The target is a cold shock domain-containing protein from Acidimicrobiia.

Target sequence: MGAAPLEATVVEFDREVGLGVVVTDDGERLGFHSTAIADGSRDIAVGSRVLIGLAAAHAGTVEASPVTPVPGT

Starting nanobody, numbered sequentially along the chain: QVQLVESGGGLVQAGGSLRLSCAASGFRYRFYTEHWYRQAPGKEREWVAAISSGDGVTHYADSVKGRFTISRDNAKNTVYLQMNSLKPEDTAVYYCNVFELLTVTDQEDYWGQGTQVTVSS

Here is the predicted structure of the unmutated complex.
């Protein structure tokens, strides 16, 4: 995916299982692994604004990777 | 399989209120998010609100902030959308949605049948 990053909001994150969900500004839901969080922390606050890339996942699904927190969120 | 049943739609005058309900059953995974969407005639489906399954944190589209409240009653396994200060622009079919994940590759997307909300001037 060579397109510009998409803006999204983190709407769910569970550090124990390492999964999260973002909603893009146009209403698309995407899952992400905690390892996709760009700062390497494997942690992110629900409600955070992020810039996301799109990556192909297994079985033809799309996941958010990388997930980059936007400053000031 | 997740099953979703919406209710509470109807006709209301501008400035009025309605509460939509979405009764949910059949969750298979512990990680899911719950949403409301709406679709007006001739327009694309629009995301309205989300509530996290873990801590109950809510998120709203800018067009409804301050007027709509999403909430969840865990004892009834039901999500609500309280809609106040309704405007004619809010006229749409409202859909309940569950996005359920085991992994990012093992995900399920469930929709209710929709409930009509009509706001007259």
């Amino acid at each position: 995916m060579g397109a510009a990053p998409l803006e999204a909001t983190v709407v769910e994150f569970d550090r124990e299982v390492g999964l999260g969900v973002v909603v893009t500004d146009d209403g698309e839901r995407l899952g992400f692994h905690s390892t996709a969080i760009a700062d390497g922390s494997r942690d992110i606050a629900v409600g955070s604004r992020v810039l996301i890339g799109l990556a192909a996942a297994h079985a033809g699904t799309v996941e958010a990777s990388p997930v980059t927190p936007v400053p000031g969120t | 399989q997740v099953q979703l049943v919406e209710s509470g739609g109807g006709l209301v005058q501008a400035g009025g209120s309605l509460r939509l309900s979405c009764a949910a059953s059949g969750f298979r995974y512990r990680f899911y998010t719950e949403h409301w969407y709406r679709q007006a005639p001739g327009k694309e489906r629009e995301w309205v609100a989300a509530i996290s399954s873990g801590d109950g944190v809510t998120h709203y589209a800018d067009s409804v902030k301050g007027r709509f409240t999403i909430s969840r009653d865990n004892a009834k396994n039901t999500v609500y959308l309280q809609m106040n200060s309704l405007k004619p622009e809010d006229t749409a079919v409202y859909y309940c949605n569950v996005f359920e994940l085991l992994t990012v590759t093992d995900q399920e997307d469930y929709w209710g049948q929709g409930t009509q909300v009509t706001v007259s001037s």

All structures here are predicted, and every binding outcome is inferred from them rather than measured.

## Candidate 1

Problem: In the nanobody, Phe31 lies against target Glu12 to Asp14 and Leu19 to Val21, Val104 meets target Gly31 to His33 and Glu63, and Asp109 forms a salt bridge with target Arg29. What follows from changing phenylalanine 31 to aspartate, valine 104 to isoleucine and aspartate 109 to tyrosine?

Solution: Predicted binding is far weaker, with no reliable pose. Losing the salt bridge or adding negative charge near the target's acidic residues could be responsible.

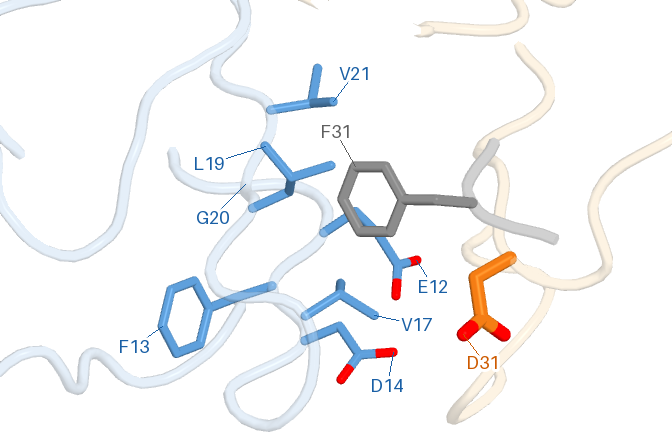
Phenylalanine 31 to aspartate is overlaid on the earlier pose, with the old side chain gray, the new one orange, and target residues including Glu12 and Asp14 blue. Only one of the repeated predictions is pictured each time, with dashes for its possible hydrogen bonds; the text counts only contacts that most of the models share.

## Candidate 2

Problem: Binder Phe99 and Leu101 both touch target Val21, and Phe99 also meets target Arg29. What about phenylalanine 99 to tryptophan with leucine 101 to glycine?

Solution: Computed binding goes down sharply, and the nanobody cannot be placed confidently. Tryptophan may crowd the site, while glycine removes a hydrophobic side chain.

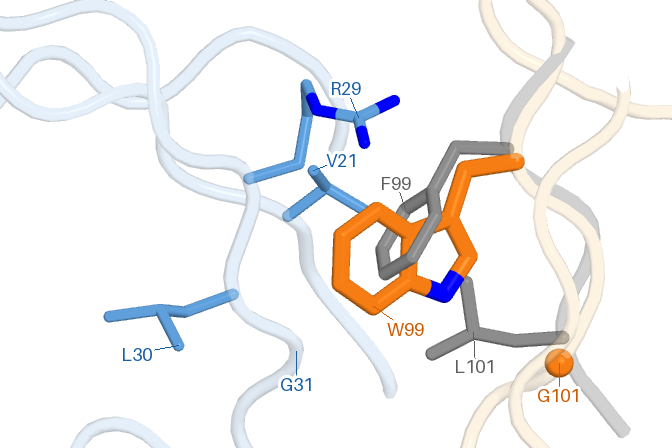
Phenylalanine 99 to tryptophan and leucine 101 to glycine are overlaid on the earlier pose near target Val21 and Arg29.

## Candidate 3

Problem: How does phenylalanine 99 to valine fare alone, replacing the ring against target Val21 and Arg29?

Solution: It is predicted to bind far worse, without a dependable pose. Valine is also hydrophobic, so the ring's reach or flat shape probably matters.

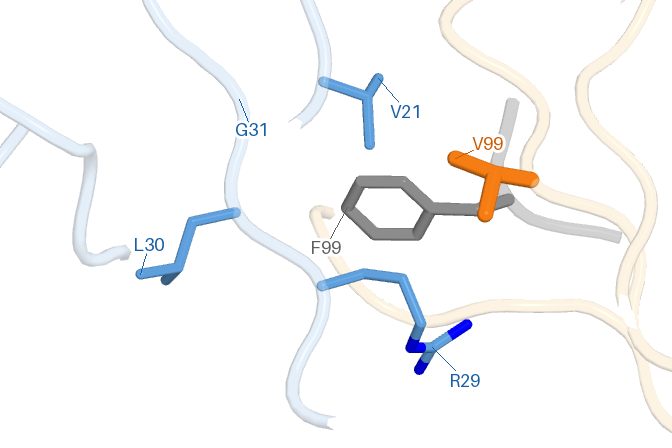
Phenylalanine 99 to valine is overlaid on the earlier pose beside target Val21 and Arg29.

## Candidate 4

Problem: The backbone of binder Ser53 hydrogen-bonds to target Glu12, Leu101 touches target Val21, and Leu102 grazes target Leu19. What do serine 53 to asparagine, leucine 101 to asparagine and leucine 102 to tryptophan do?

Solution: Predicted binding is much weaker, and no trustworthy pose emerges. A polar group beside target Val21 is one possible cause.

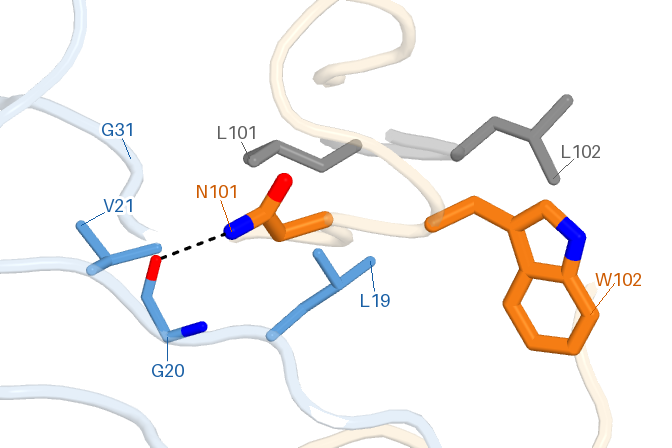
Leucine 102 to tryptophan and leucine 101 to asparagine appear with target Leu19 and Val21.

## Candidate 5

Problem: What happens with phenylalanine 31 to isoleucine, where the ring covers target Glu12 to Asp14 and Leu19 to Val21?

Solution: Computed binding goes up, making this the baseline. Ile31 touches target Asp14, Val17 and Leu19. Binder Arg30 gains a salt bridge to target Asp14, and Leu101 reaches target Gly31. The smaller hydrophobic side chain may let neighboring residues settle closer.

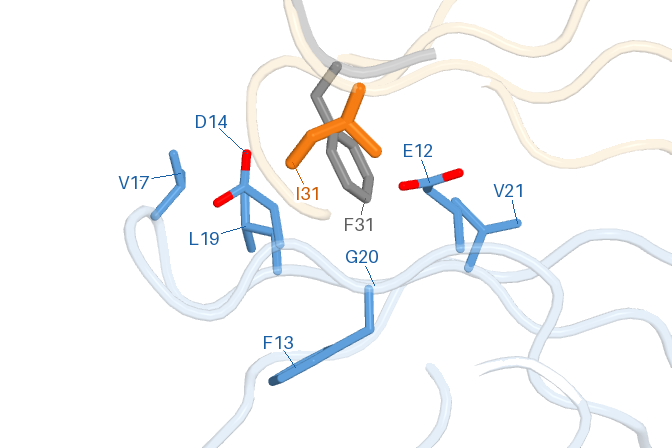
Phenylalanine 31 to isoleucine is shown among target Asp14, Val17 and Leu19.

## Candidate 6

Problem: Binder Leu101 now rests on target Gly31, while Leu102 skims target Leu19. What comes of leucine 101 to phenylalanine with leucine 102 to serine?

Solution: The pair is predicted to bind worse. Phe101 covers target Leu19 to Val21 and Gly31, but binder Thr33 loses target Val21. The ring may gain contact at another residue's expense.

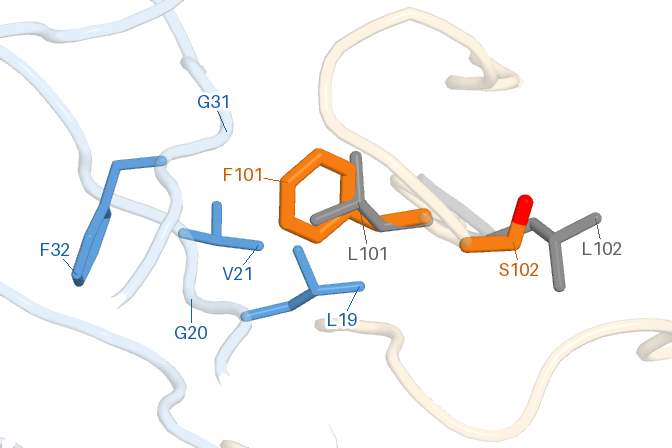
Leucine 101 to phenylalanine and leucine 102 to serine appear near target Leu19, Val21 and Gly31.

## Candidate 7

Problem: What does leucine 101 to phenylalanine do by itself at the contact with target Gly31?

Solution: Predicted binding is weaker, and the pose is uncertain. The ring seems to fit this baseline poorly even without Ser102.

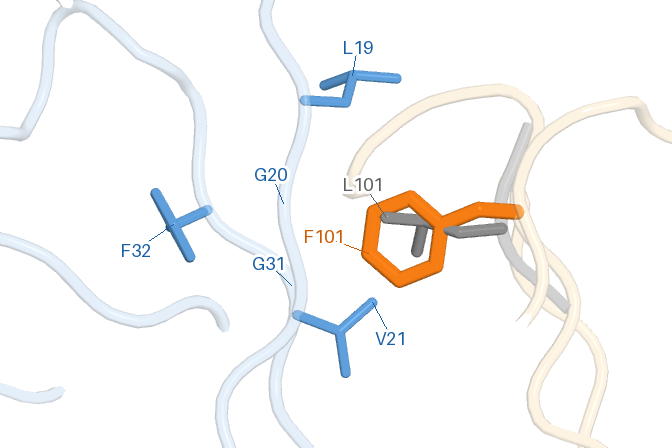
Leucine 101 to phenylalanine is drawn with target Leu19, Val21 and Gly31.

## Candidate 8

Problem: Binder His35 leans on target Arg29. What is the effect of histidine 35 to phenylalanine?

Solution: Computed binding is about the same, so the baseline stays. Phe35 touches target Val11, Val23 and Arg29, while binder Thr33 loses target Glu12 and Val21. The gains and losses may cancel.

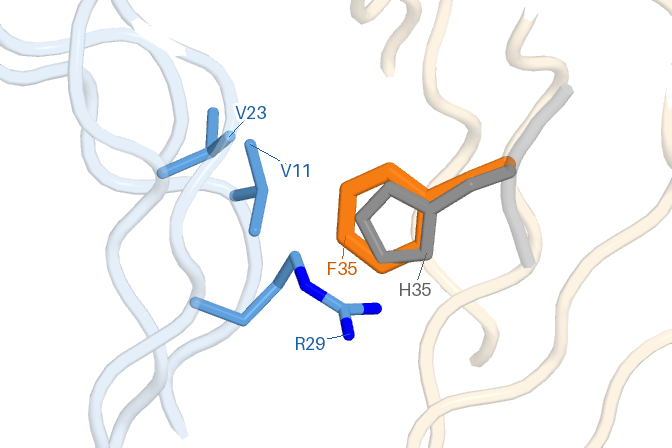
Histidine 35 to phenylalanine is shown with target Val11, Val23 and Arg29.

## Candidate 9

Problem: Binder Asp55 brushes target Val46, His59 meets target Thr9 and Val11, and Asp106 has no lasting contact. How do aspartate 55 to serine, histidine 59 to isoleucine and aspartate 106 to glycine fare?

Solution: Predicted binding is stronger, and all three enter the baseline. Their contacts are unchanged and do not explain the gain. Isoleucine may suit hydrophobic target Val11, or shedding negative charge may help against an acidic target.

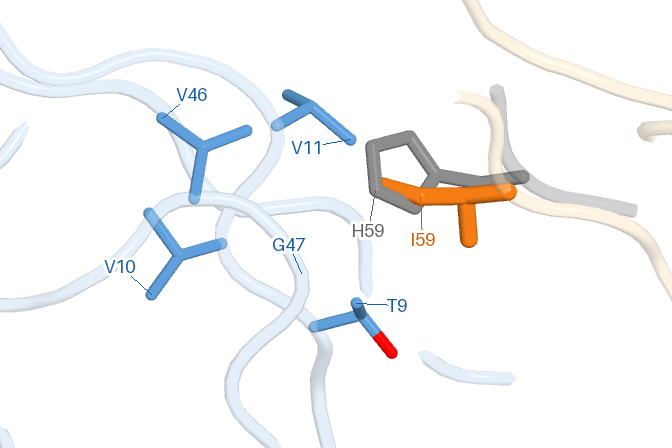
Histidine 59 to isoleucine appears beside target Thr9 and Val11.

## Candidate 10

Problem: Binder Arg30 forms salt bridges with target Asp14 and Glu16 and touches Val17, while binder Leu101 meets target Val21 and Gly31. What about arginine 30 to lysine with leucine 101 to phenylalanine?

Solution: Computed binding goes down. Lys30 holds no steady contact, and Phe101 sits against target Glu12 and Val21. The lost salt bridges may contribute, though the ring could also be responsible.

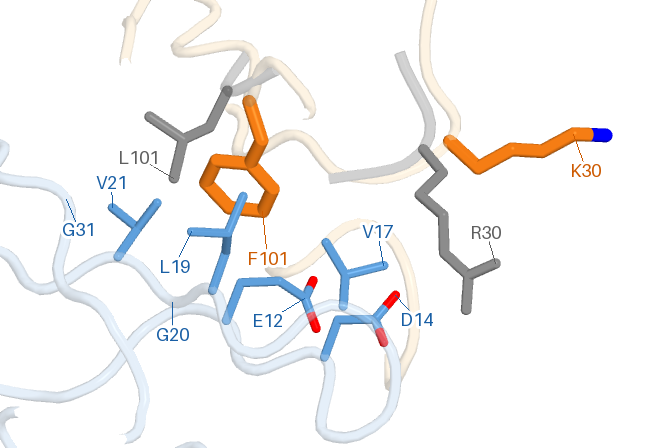
Arginine 30 to lysine and leucine 101 to phenylalanine are drawn with target Glu12, Asp14 and Val21.

## Candidate 11

Problem: Binder Ser53 bonds through its backbone to target Glu12, Ile59 touches target Thr9 and Val11, and Val104 meets target Gly31 to His33 and Glu63. What follows serine 53 to glycine, isoleucine 59 to histidine and valine 104 to serine?

Solution: Predicted binding is essentially unchanged, and none is kept. Gly53 preserves the backbone bond, which needs no side chain. Ser104 adds a hydrogen bond to target Glu63, while His59 lacks the contact with target Thr9, so the effects may offset.

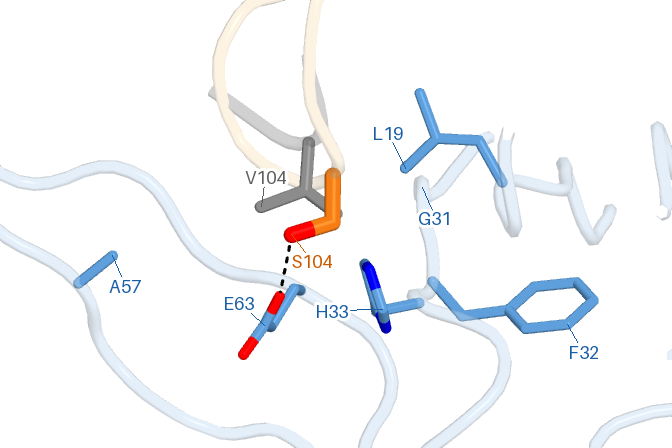
Valine 104 to serine is shown near target Phe32, His33 and Glu63.

## Candidate 12

Problem: On this baseline, binder Leu101 touches target Val21 and Gly31. How does leucine 101 to phenylalanine fare alone?

Solution: It is predicted to bind worse. Phe101 reaches target Leu19, Gly31, Phe32 and Glu63, but binder Val104 loses target Gly31 and Phe32, suggesting competition for the same surface.

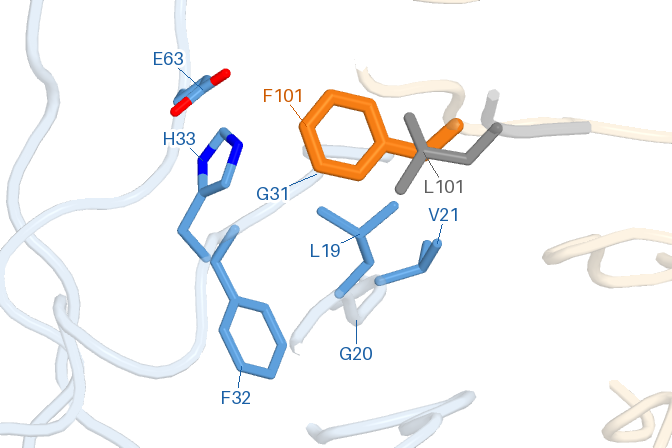
Leucine 101 to phenylalanine appears among target Leu19, Gly31, Phe32 and Glu63.

## Candidate 13

Problem: Binder Ser53 bonds to target Glu12, Val104 lies against target Gly31 to His33 and Glu63, and Asp109 pairs with target Arg29. What do serine 53 to aspartate, valine 104 to arginine and aspartate 109 to glutamate do?

Solution: Computed binding goes down steeply, leaving no credible pose. Repulsion from target Glu12, arginine's bulk and altered salt bridge geometry are all plausible causes.

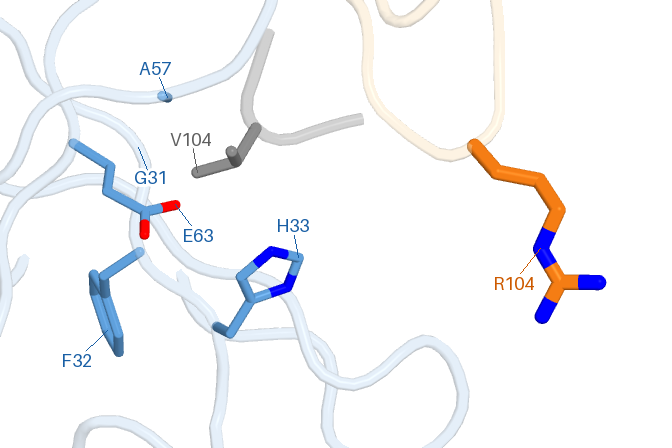
Valine 104 to arginine is overlaid on the earlier pose near target His33 and Glu63.

## Candidate 14

Problem: Binder Ser52 grazes target Val11, Glu12 and Val46, while binder Gly54 and Thr103 just reach target Glu12 and Leu19, respectively. What comes of serine 52 to glycine, glycine 54 to serine and threonine 103 to leucine?

Solution: This candidate is predicted to bind better and becomes the baseline. Ser54 hydrogen-bonds to target Glu12 through both backbone and side chain, and binder Ser55 gains bonds to target Val11 and Glu12. This CDR2 network may explain the gain, though no substitution is isolated. Binder Val104 loses target Gly31 and Phe32.

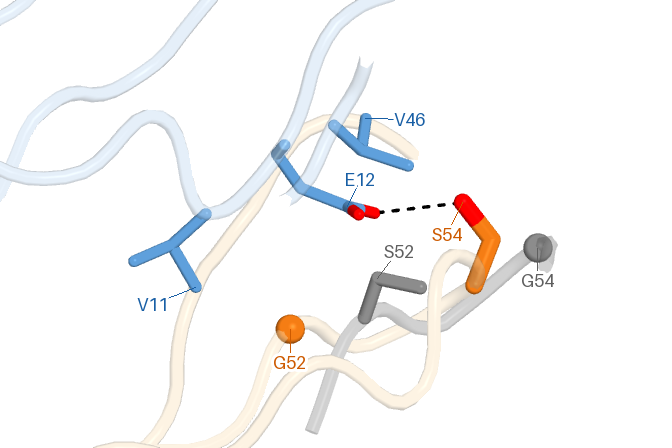
Serine 52 to glycine and glycine 54 to serine are shown with target Val11, Glu12 and Val46.

## Candidate 15

Problem: Binder Ser53 hydrogen-bonds to target Glu12, and Leu101 covers target Leu19 to Val21 and Gly31. What happens with serine 53 to glycine and leucine 101 to phenylalanine?

Solution: Predicted binding is stronger, and both are carried forward. Gly53 bonds to target Glu12 through its backbone, while Phe101 spans target Leu19, Gly31 to His33 and Glu63. Earlier candidates with this ring lost ground, so context appears to matter. Binder Val104 has already vacated part of that surface, and Gly53 may also help the fit.

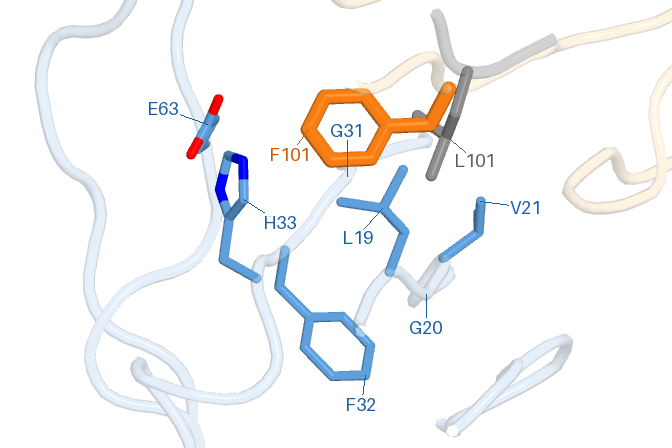
Leucine 101 to phenylalanine is drawn beside target Leu19, Phe32, His33 and Glu63.

## Candidate 16

Problem: Binder His35 now touches target Val23 and Arg29. What does histidine 35 to tyrosine do?

Solution: Computed binding goes down. Tyr35 keeps both partners, binder Trp47 gains target Asp25, and binder Ile59 loses target Val23. These contacts offer no clear explanation, but since phenylalanine is tolerated on an earlier baseline, the hydroxyl may fit poorly.

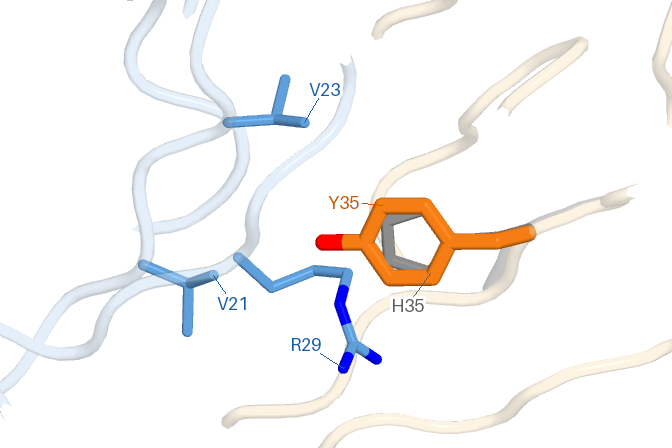
Histidine 35 to tyrosine appears with target Val21, Val23 and Arg29.

## What the predictions favor

The best design overall is candidate 15: QVQLVESGGGLVQAGGSLRLSCAASGFRYRIYTEHWYRQAPGKEREWVAAIGGSSGVTIYADSVKGRFTISRDNAKNTVYLQMNSLKPEDTAVYYCNVFEFLLVTGQEDYWGQGTQVTVSS

It is predicted to bind far better than the start, with moderate confidence in the modelled interface. It carries Ile31, Gly52, Gly53, Ser54, Ser55, Ile59, Phe101, Leu103 and Gly106.

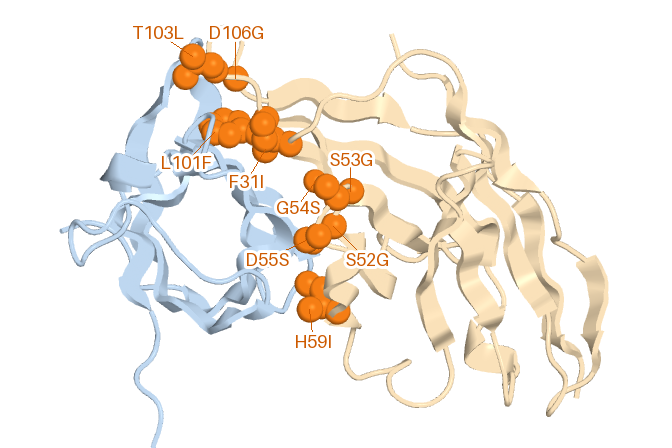
The final complex shows the target in pale blue, the binder in pale orange, and side chains that differ from the start as orange spheres.

Around target Arg29, the predictions favor keeping the binder's Phe99 ring, alongside His35, hydrogen bonds from Tyr37 and Asn97, and the Asp109 salt bridge. Near target Asp14 and Leu19, they favor a compact hydrophobic Ile31 next to a positively charged Arg30. Target Val11 and Glu12 appear to suit glycines and serines at binder positions 52 to 55, which supply a hydrogen-bonding loop, with hydrophobic Ile59 nearby. Binder position 101 favors a hydrophobic side chain: leucine on the earlier baselines, and phenylalanine only together with the later loop substitutions.

The clearest things to avoid in the binder are valine at 99 and tyrosine at 35. Aspartate at 31 or 53, lysine at 30, and glycine or asparagine at 101 also accompany weaker predicted binding, though each appears only in combination with other substitutions.